The surface of Arabidopsis thaliana S-protein homolog 13 (SPH13) covered by this nanobody included a short, positively charged helical stretch, a neighboring strand face, a glycine-rich loop and a tail bearing several tryptophans. All structures and binding outcomes here were computed, with no measurements behind them.

The target sequence: GRLELKNEISGVASVRKAKLAVRCWSNEDDLGWNMLKPKQSRIWKFTTMNMWPFQKTEFRCQFRSGFGTTNEDVVTVFSVKDGFRKQCGVGGDECFWVAKRDGFYLRRIVKDGGGDSRKKYVDVLKSKWVWKW

The starting nanobody: QVQLQESGGGLVQAGGSLRLSCAASGFFFDEHVMGWYRQAPGKEREFVAAISTSDFTYYADSVKGRFTISRDNAKNTVYLQMNSLKPEDTAVYYCATIDLDFEDWEYKFQHWGQGTQVTVSS

Modelled complex:
């Protein structure tokens, strides 16, 4: 499996406004707050087999941008549960999330029905940035 | 360089109203969360109100229902309408930018002006 978080916040006058604060954790690991620069990604690679170390792998994150946070304070960005994995697109083994100026998006990989093997994707809005004090 | 200039303060009797203005320059105003804080002598800074880039507003409990924050992006100006003023509202009021601090990961006041005095007499 693969989880990617990418910061694509752009169209801003200052690099500071394009920076993204991210805190992600699983049941065993909490990496704390980190800064994700414009165009930078964080990538996790793992097996999805239901064996130790985890039968219930789940990643949760918090986000703080120059324009606010996600509507839900804690966002599940990966889970081995069947309902969640289907949201990430074909196969459900890879999840790709993208922060943009207006909000936080799930990038779903979809197939074009025309015999071309090139991958296409659509960005689905998860949450606009909202201000919560 | 960021510049913030507050105006509209003064002396007013309890129950009265004042409207504060804050003229901003030296940054892209429409990309910034703007806010007001106040400081009375011998006290720490107190958050008063904030307005987001999408015009969502937030207020301290002590001023909710009495104060209204607004912004005019065309004039690079933020306003604080203060109604039903009380002696405990007496303070220097500062307009400020609010932005994310990458040392402690909290939203904080980053730039502020010289302040404008508000005095409410009983």
């Amino acid at each position: 499996g693969r989880l990617e978080l990418k910061n694509e916040i752009s169209g801003v006058a200052s690099v500071r406004k394009a920076k993204l604060a991210v805190r992600c954790w699983s049941n065993e690991d909490d990496l704390g707050w980190n800064m994700l620069k414009p165009k930078q990604s964080r990538i996790w690679k793992f097996t999805t087999m239901n064996m130790w170390p985890f039968q219930k792998t789940e990643f949760r994150c918090q986000f703080r941008s120059g324009f606010g946070t996600t509507n839900e304070d804690v966002v599940t960005v990966f889970s081995v549960k069947d309902g969640f994995r289907k949201q990430c697109g074909v196969g459900g083994d890879e999840c790709f999330w993208v922060a943009k100026r207006d909000g936080f998006y799930l990038r779903r990989i979809v197939k074009d029905g025309g015999g071309d093997s090139r991958k296409k994707y659509v960005d689905v809005l998860k949450s606009k940035w909202v201000w919560k004090w | 360089q960021v510049q913030l200039q507050e105006s509209g303060g003064g002396l007013v009797q309890a129950g009265g109203s004042l409207r504060l203005s804050c003229a901003a320059s030296g940054f892209f105003f429409d990309e910034h969360v703007m806010g007001w804080y106040r400081q009375a002598p011998g006290k720490e800074r107190e958050f008063v109100a904030a307005i987001s880039t999408s015009d969502f507003t937030y207020y301290a409990d002590s001023v909710k229902g009495r104060f209204t924050i607004s912004r005019d992006n065309a004039k690079n100006t933020v306003y604080l309408q203060m109604n039903s003023l009380k002696p405990e509202d007496t303070a220097v009021y500062y307009c400020a930018t609010i932005d994310l601090d990458f040392e402690d990961w909290e939203y904080k006041f980053q730039h502020w002006g010289q302040g404008t005095q508000v005095t409410v007499s009983s």

Residues are numbered sequentially along each chain, not by an antibody scheme. At the start, the binder's CDR1 loop lay by the target's Val12 and Ala13, CDR2 met the tail, and CDR3 reached across the helix, strands and glycine-rich loop. Each variant was built on, and compared with, the best design so far, called the incumbent.

When Ile98Leu+Tyr107Trp was modeled, the complex was greatly destabilized. In CDR3, Ile98 had rested on the target's Trp131 and Trp133, while Tyr107 had fitted against Arg64, Gly68, Thr69 and Trp131 and hydrogen-bonded to the backbone of Ser65 and Gly68. Tryptophan is bulkier and lacks tyrosine's hydroxyl, so it may have suited that niche poorly. However, no reliable binding arrangement emerged, and the two mutations' effects could not be separated.

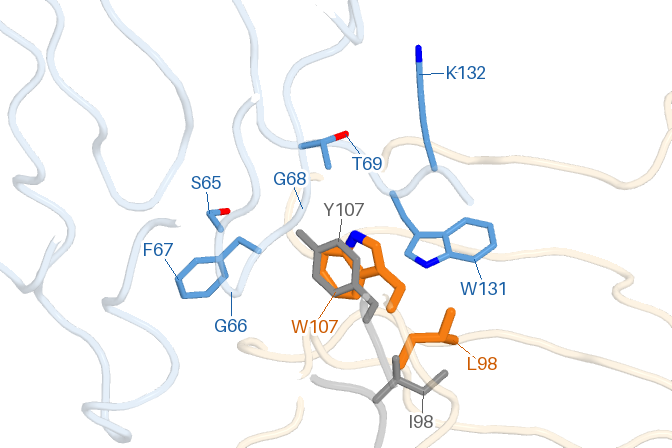
Ile98Leu+Tyr107Trp near the target's Ser65 to Thr69 and Trp131, with old side chains in gray, new ones in orange and target residues in blue. Dashes in these pictures mark polar contacts in a single prediction; some don't hold up in repeat predictions, and the text doesn't count them.

Asp99Lys+Tyr107Trp was marked as probably a far worse binder. Asp99 in CDR3 had formed salt bridges with the target's Arg16 and Lys17, and a lysine would bring like charges together there. The variant could not be placed confidently on the target, and with Tyr107 also replaced, the charge reversal was only one suspect.

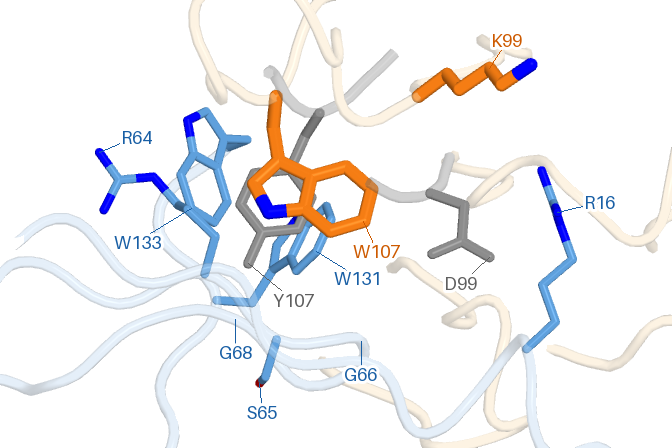
Asp99Lys+Tyr107Trp, with the target's Arg16, Arg64, Ser65, Gly68 and Trp131.

In the His32Asp variant, the binder's predicted hold was about the same, and the incumbent stayed. His32 in CDR1 had only grazed the target's Lys17, whereas aspartate made salt bridges with both Arg16 and Lys17. That gain may have been offset by the cost of stripping water from a charge, or by the tail contacts that the binder's Phe47 and Tyr58 lost.

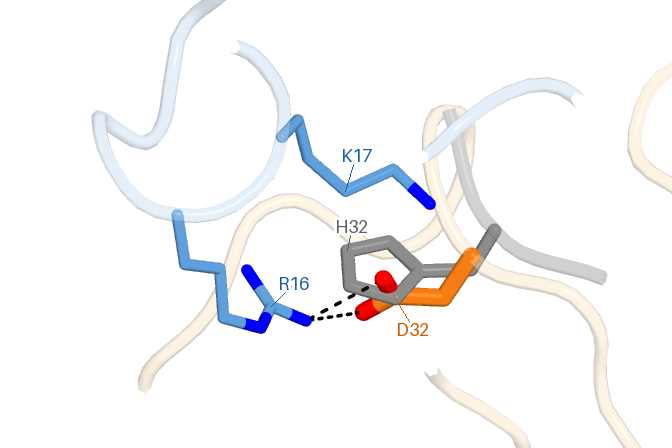
His32Asp beside the target's Arg16 and Lys17.

With Asp99Gln engineered in, the nanobody was predicted to be a far looser partner. Glutamine can hydrogen-bond but has no charge to sustain the salt bridges to the target's Arg16 and Lys17, and no trustworthy complex emerged. This single mutation suggested that polarity alone was not enough at position 99.

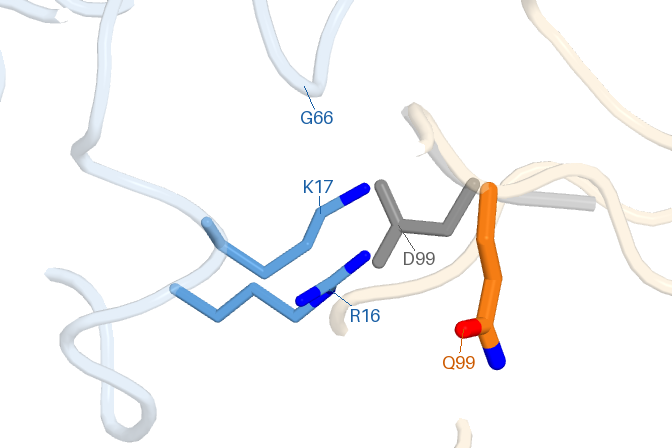
Asp99Gln with the target's Arg16, Lys17 and Gly66.

His32Phe gave a better predicted binder and became the incumbent. Where histidine had hardly reached the target, phenylalanine lay against Ser14, Arg16 and Lys17, and the binder's Glu31 gained hydrogen bonds to Ser14. Arginine and lysine carry their charges on long hydrocarbon stems, and covering these with a ring may have been worth more than the extra salt bridges aspartate had offered.

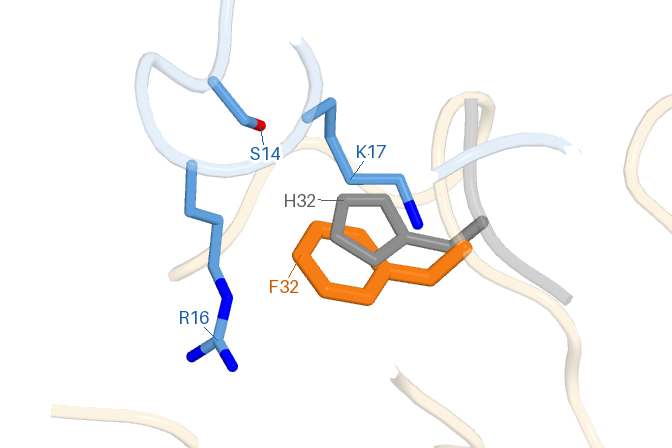
His32Phe with the target's Ser14, Arg16 and Lys17.

Tyr107Met likely disfavored complex formation, by a wide margin. Methionine touched the target's Trp131, Lys132 and Trp133, but gave up the packing against Arg64, Gly68 and Thr69, along with the backbone hydrogen bonds. A hydrophobic side chain alone apparently could not replace tyrosine's grip on the glycine-rich loop.

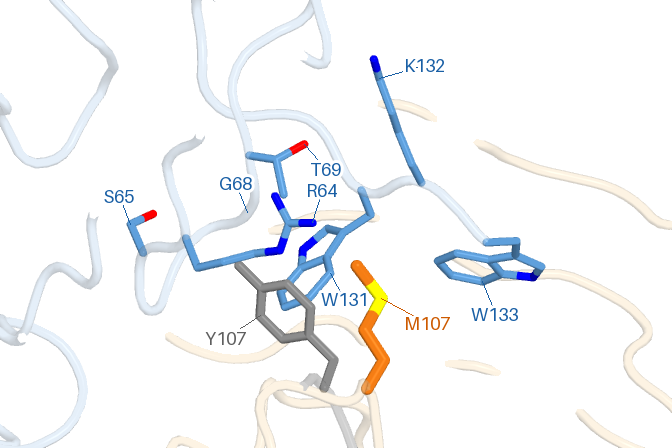
Tyr107Met with the target's Arg64, Ser65, Gly68, Thr69 and Trp131 to Trp133.

When Val33Phe was modeled, the stability of the complex was essentially unaffected, and the mutation was not kept. Val33 in CDR1 had contacted the target's Trp131 and Trp133, while phenylalanine contacted Phe67 and Trp131. Trading one aromatic neighbor for another seemed to bring no net benefit with this large ring.

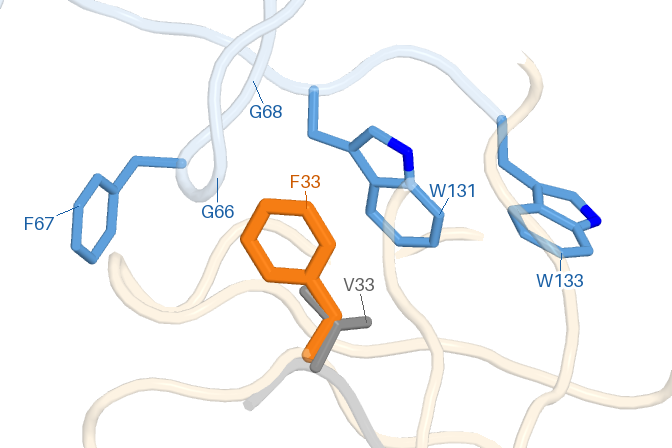
Val33Phe among the target's Phe67, Trp131 and Trp133.

Tyr58Arg registered as probably a neutral change and was also left behind. In CDR2, arginine leaned on the target's Trp133 as tyrosine had. Both a phenol ring and a flat guanidinium group can lie against tryptophan, which may explain the tolerance.

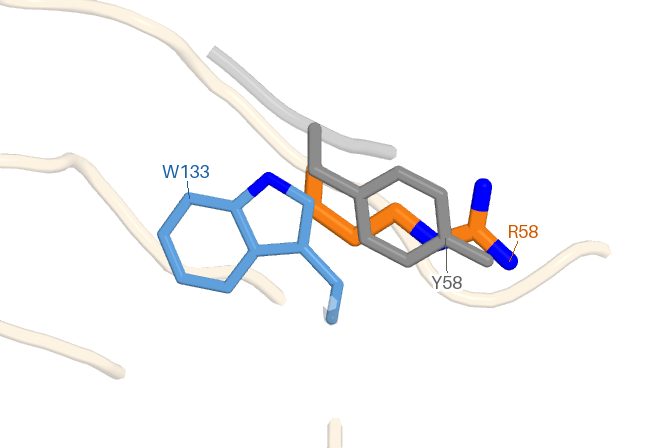
Tyr58Arg next to the target's Trp133.

In the Val33Ile variant, the computed hold on the target was slightly stronger, so the mutation joined His32Phe in the incumbent. Isoleucine touched the target's Phe67 and Trp131. In CDR2, Thr53 also reached Phe67 and Ser54 bonded to the backbone of Trp129, although Glu31 in CDR1 lost its bonds to Ser14. Phenylalanine at position 33 had found the same partners without benefit, so the small edge may have come from isoleucine's more compact, branched shape.

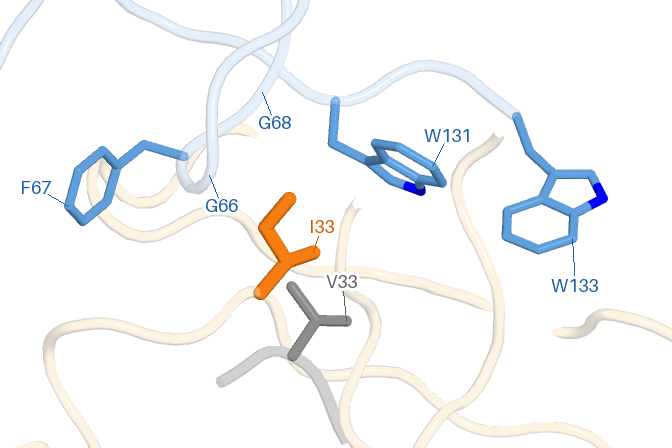
Val33Ile among the target's Phe67, Trp131 and Trp133.

With Ser54Tyr+Phe102Tyr built in, the nanobody was expected to be a much looser partner. Phe102 in CDR3 had covered the target's Lys19, Ala21 and Met35, but tyrosine left that largely nonpolar patch for Arg16. Tyr54 exchanged the bond to Trp129 for contacts with Phe67, Arg101 and Asp102, and the binder's Asp99 lost its salt bridge to Arg16. Either mutation could have driven this rearrangement, whose new hydrogen bonds apparently did not repay the losses.

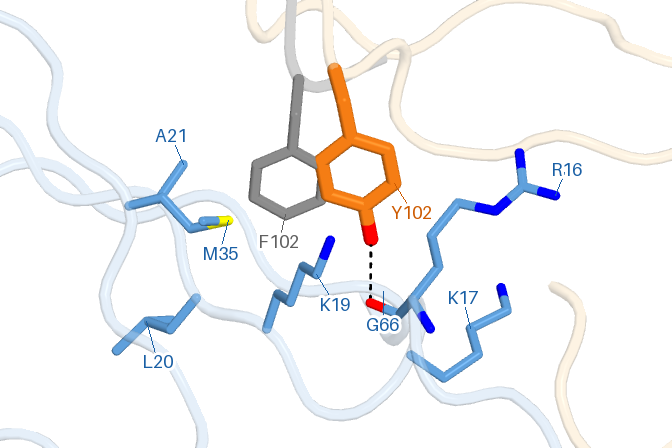
Phe102Tyr with the target's Arg16, Lys19, Ala21 and Met35.

Thr53Met+Tyr107Ser gave a far worse predicted binder. Thr53 had sat against the target's Phe67, and Tyr107 had bridged the glycine-rich loop and Trp131. Serine retains a hydroxyl but probably lacked the reach to do the same job, and methionine may have crowded position 53. With no dependable placement on the target, neither explanation could be checked.

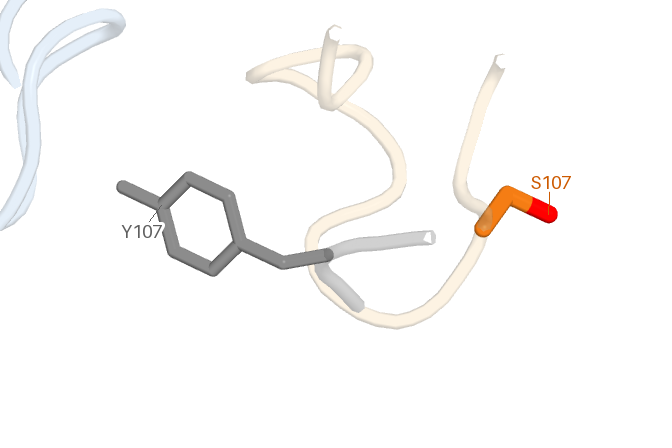
Tyr107Ser, with the old binder laid onto the new pose and no target residue near enough to draw.

Ser54Asn+Leu100Phe likely favored complex formation, and both mutations entered the incumbent. Asn54 preserved the hydrogen bond to the backbone of the target's Trp129. In CDR3, Phe100 kept the backbone bond to Arg16 and the contact with Arg64, while touching Ala21 instead of Ser65. Elsewhere, the binder's Glu31 regained a salt bridge with Arg101, and its Trp105 lost a backbone bond to Arg64. Better coverage of the strand face by the ring was a plausible reason, but neither mutation was tried alone.

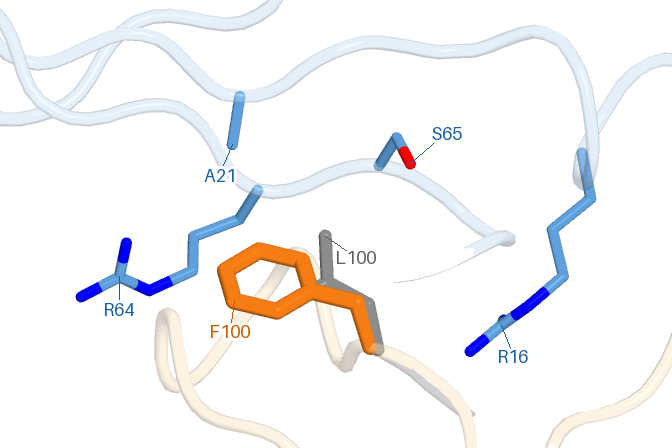
Leu100Phe with the target's Arg16, Ala21, Arg64 and Ser65.

When Thr53Tyr was modeled, the complex was strongly destabilized. Tyrosine still touched the target's Phe67 and added hydrogen bonds to the backbone of Arg101 and Asp102, while the binder's Glu31 lost its packing against Ala13. These contacts did not explain so large a drop, though the bulky ring may have strained the fit.

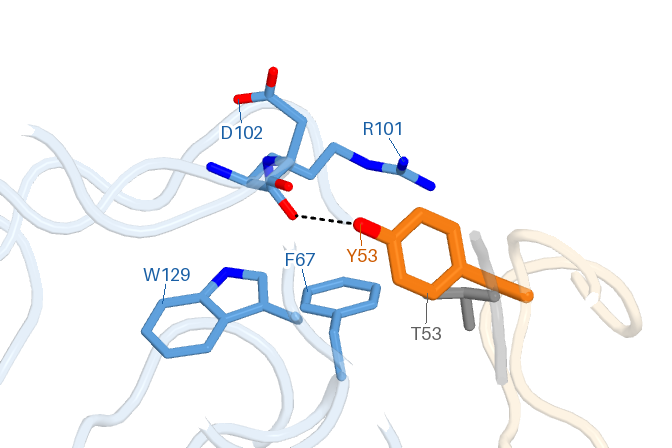
Thr53Tyr with the target's Phe67, Arg101, Asp102 and Trp129.

Thr53Ile+Asp99Tyr came out as probably a far worse binder. It replaced both the threonine beside the target's Phe67 and the aspartate paired with Arg16 and Lys17, leaving no convincing binding geometry. The result echoed the other losses of charge at position 99, though isoleucine may have contributed.

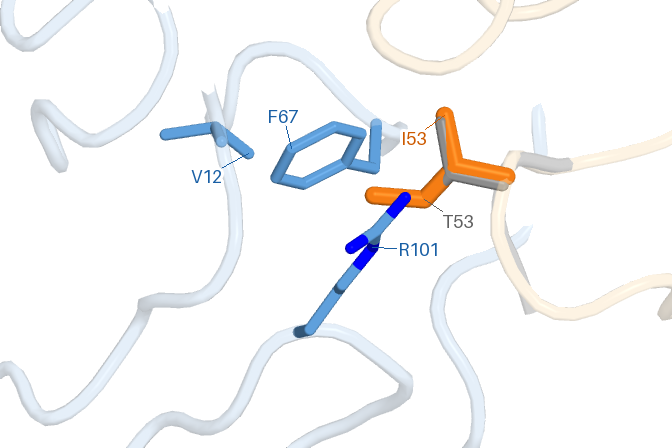
Thr53Ile with the target's Val12, Phe67 and Arg101, the old binder laid onto the new pose.

The best design overall was His32Phe+Val33Ile+Ser54Asn+Leu100Phe, predicted to bind far better than the start, with a confidently modeled interface.

Its sequence: QVQLQESGGGLVQAGGSLRLSCAASGFFFDEFIMGWYRQAPGKEREFVAAISTNDFTYYADSVKGRFTISRDNAKNTVYLQMNSLKPEDTAVYYCATIDFDFEDWEYKFQHWGQGTQVTVSS

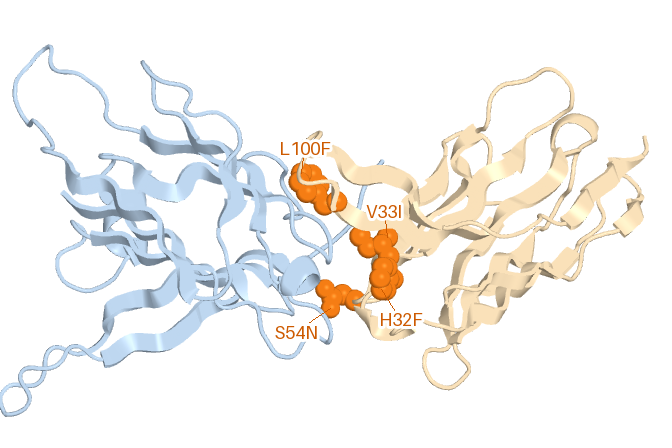
The whole final complex, with the target in pale blue, the binder in pale orange and side chains that differ from the start as orange spheres.

The predictions favored a binder anchored through CDR3, with a negative charge at position 99 facing the target's Arg16 and Lys17, and a tyrosine at 107 to pack against the glycine-rich loop and bond to its backbone. Aromatic residues at binder positions 100, 102 and 105 covered the strand face around Ala21, while the binder's Glu31 paired with the target's Arg101.

Around that core, the models preferred phenylalanine at binder position 32, although its direct contacts did not persist in the final complex, and slightly preferred isoleucine at 33, against the target's Phe67 and Trp131. A small polar residue at 54 reached the backbone of Trp129, and position 58 accepted tyrosine or arginine. The predictions argued against removing the charge at 99, replacing Tyr107 or putting a large ring at 53, and against introducing tyrosines at 54 and 102 together. Extra hydrogen bonds or salt bridges were not, by themselves, a sign of better predicted binding.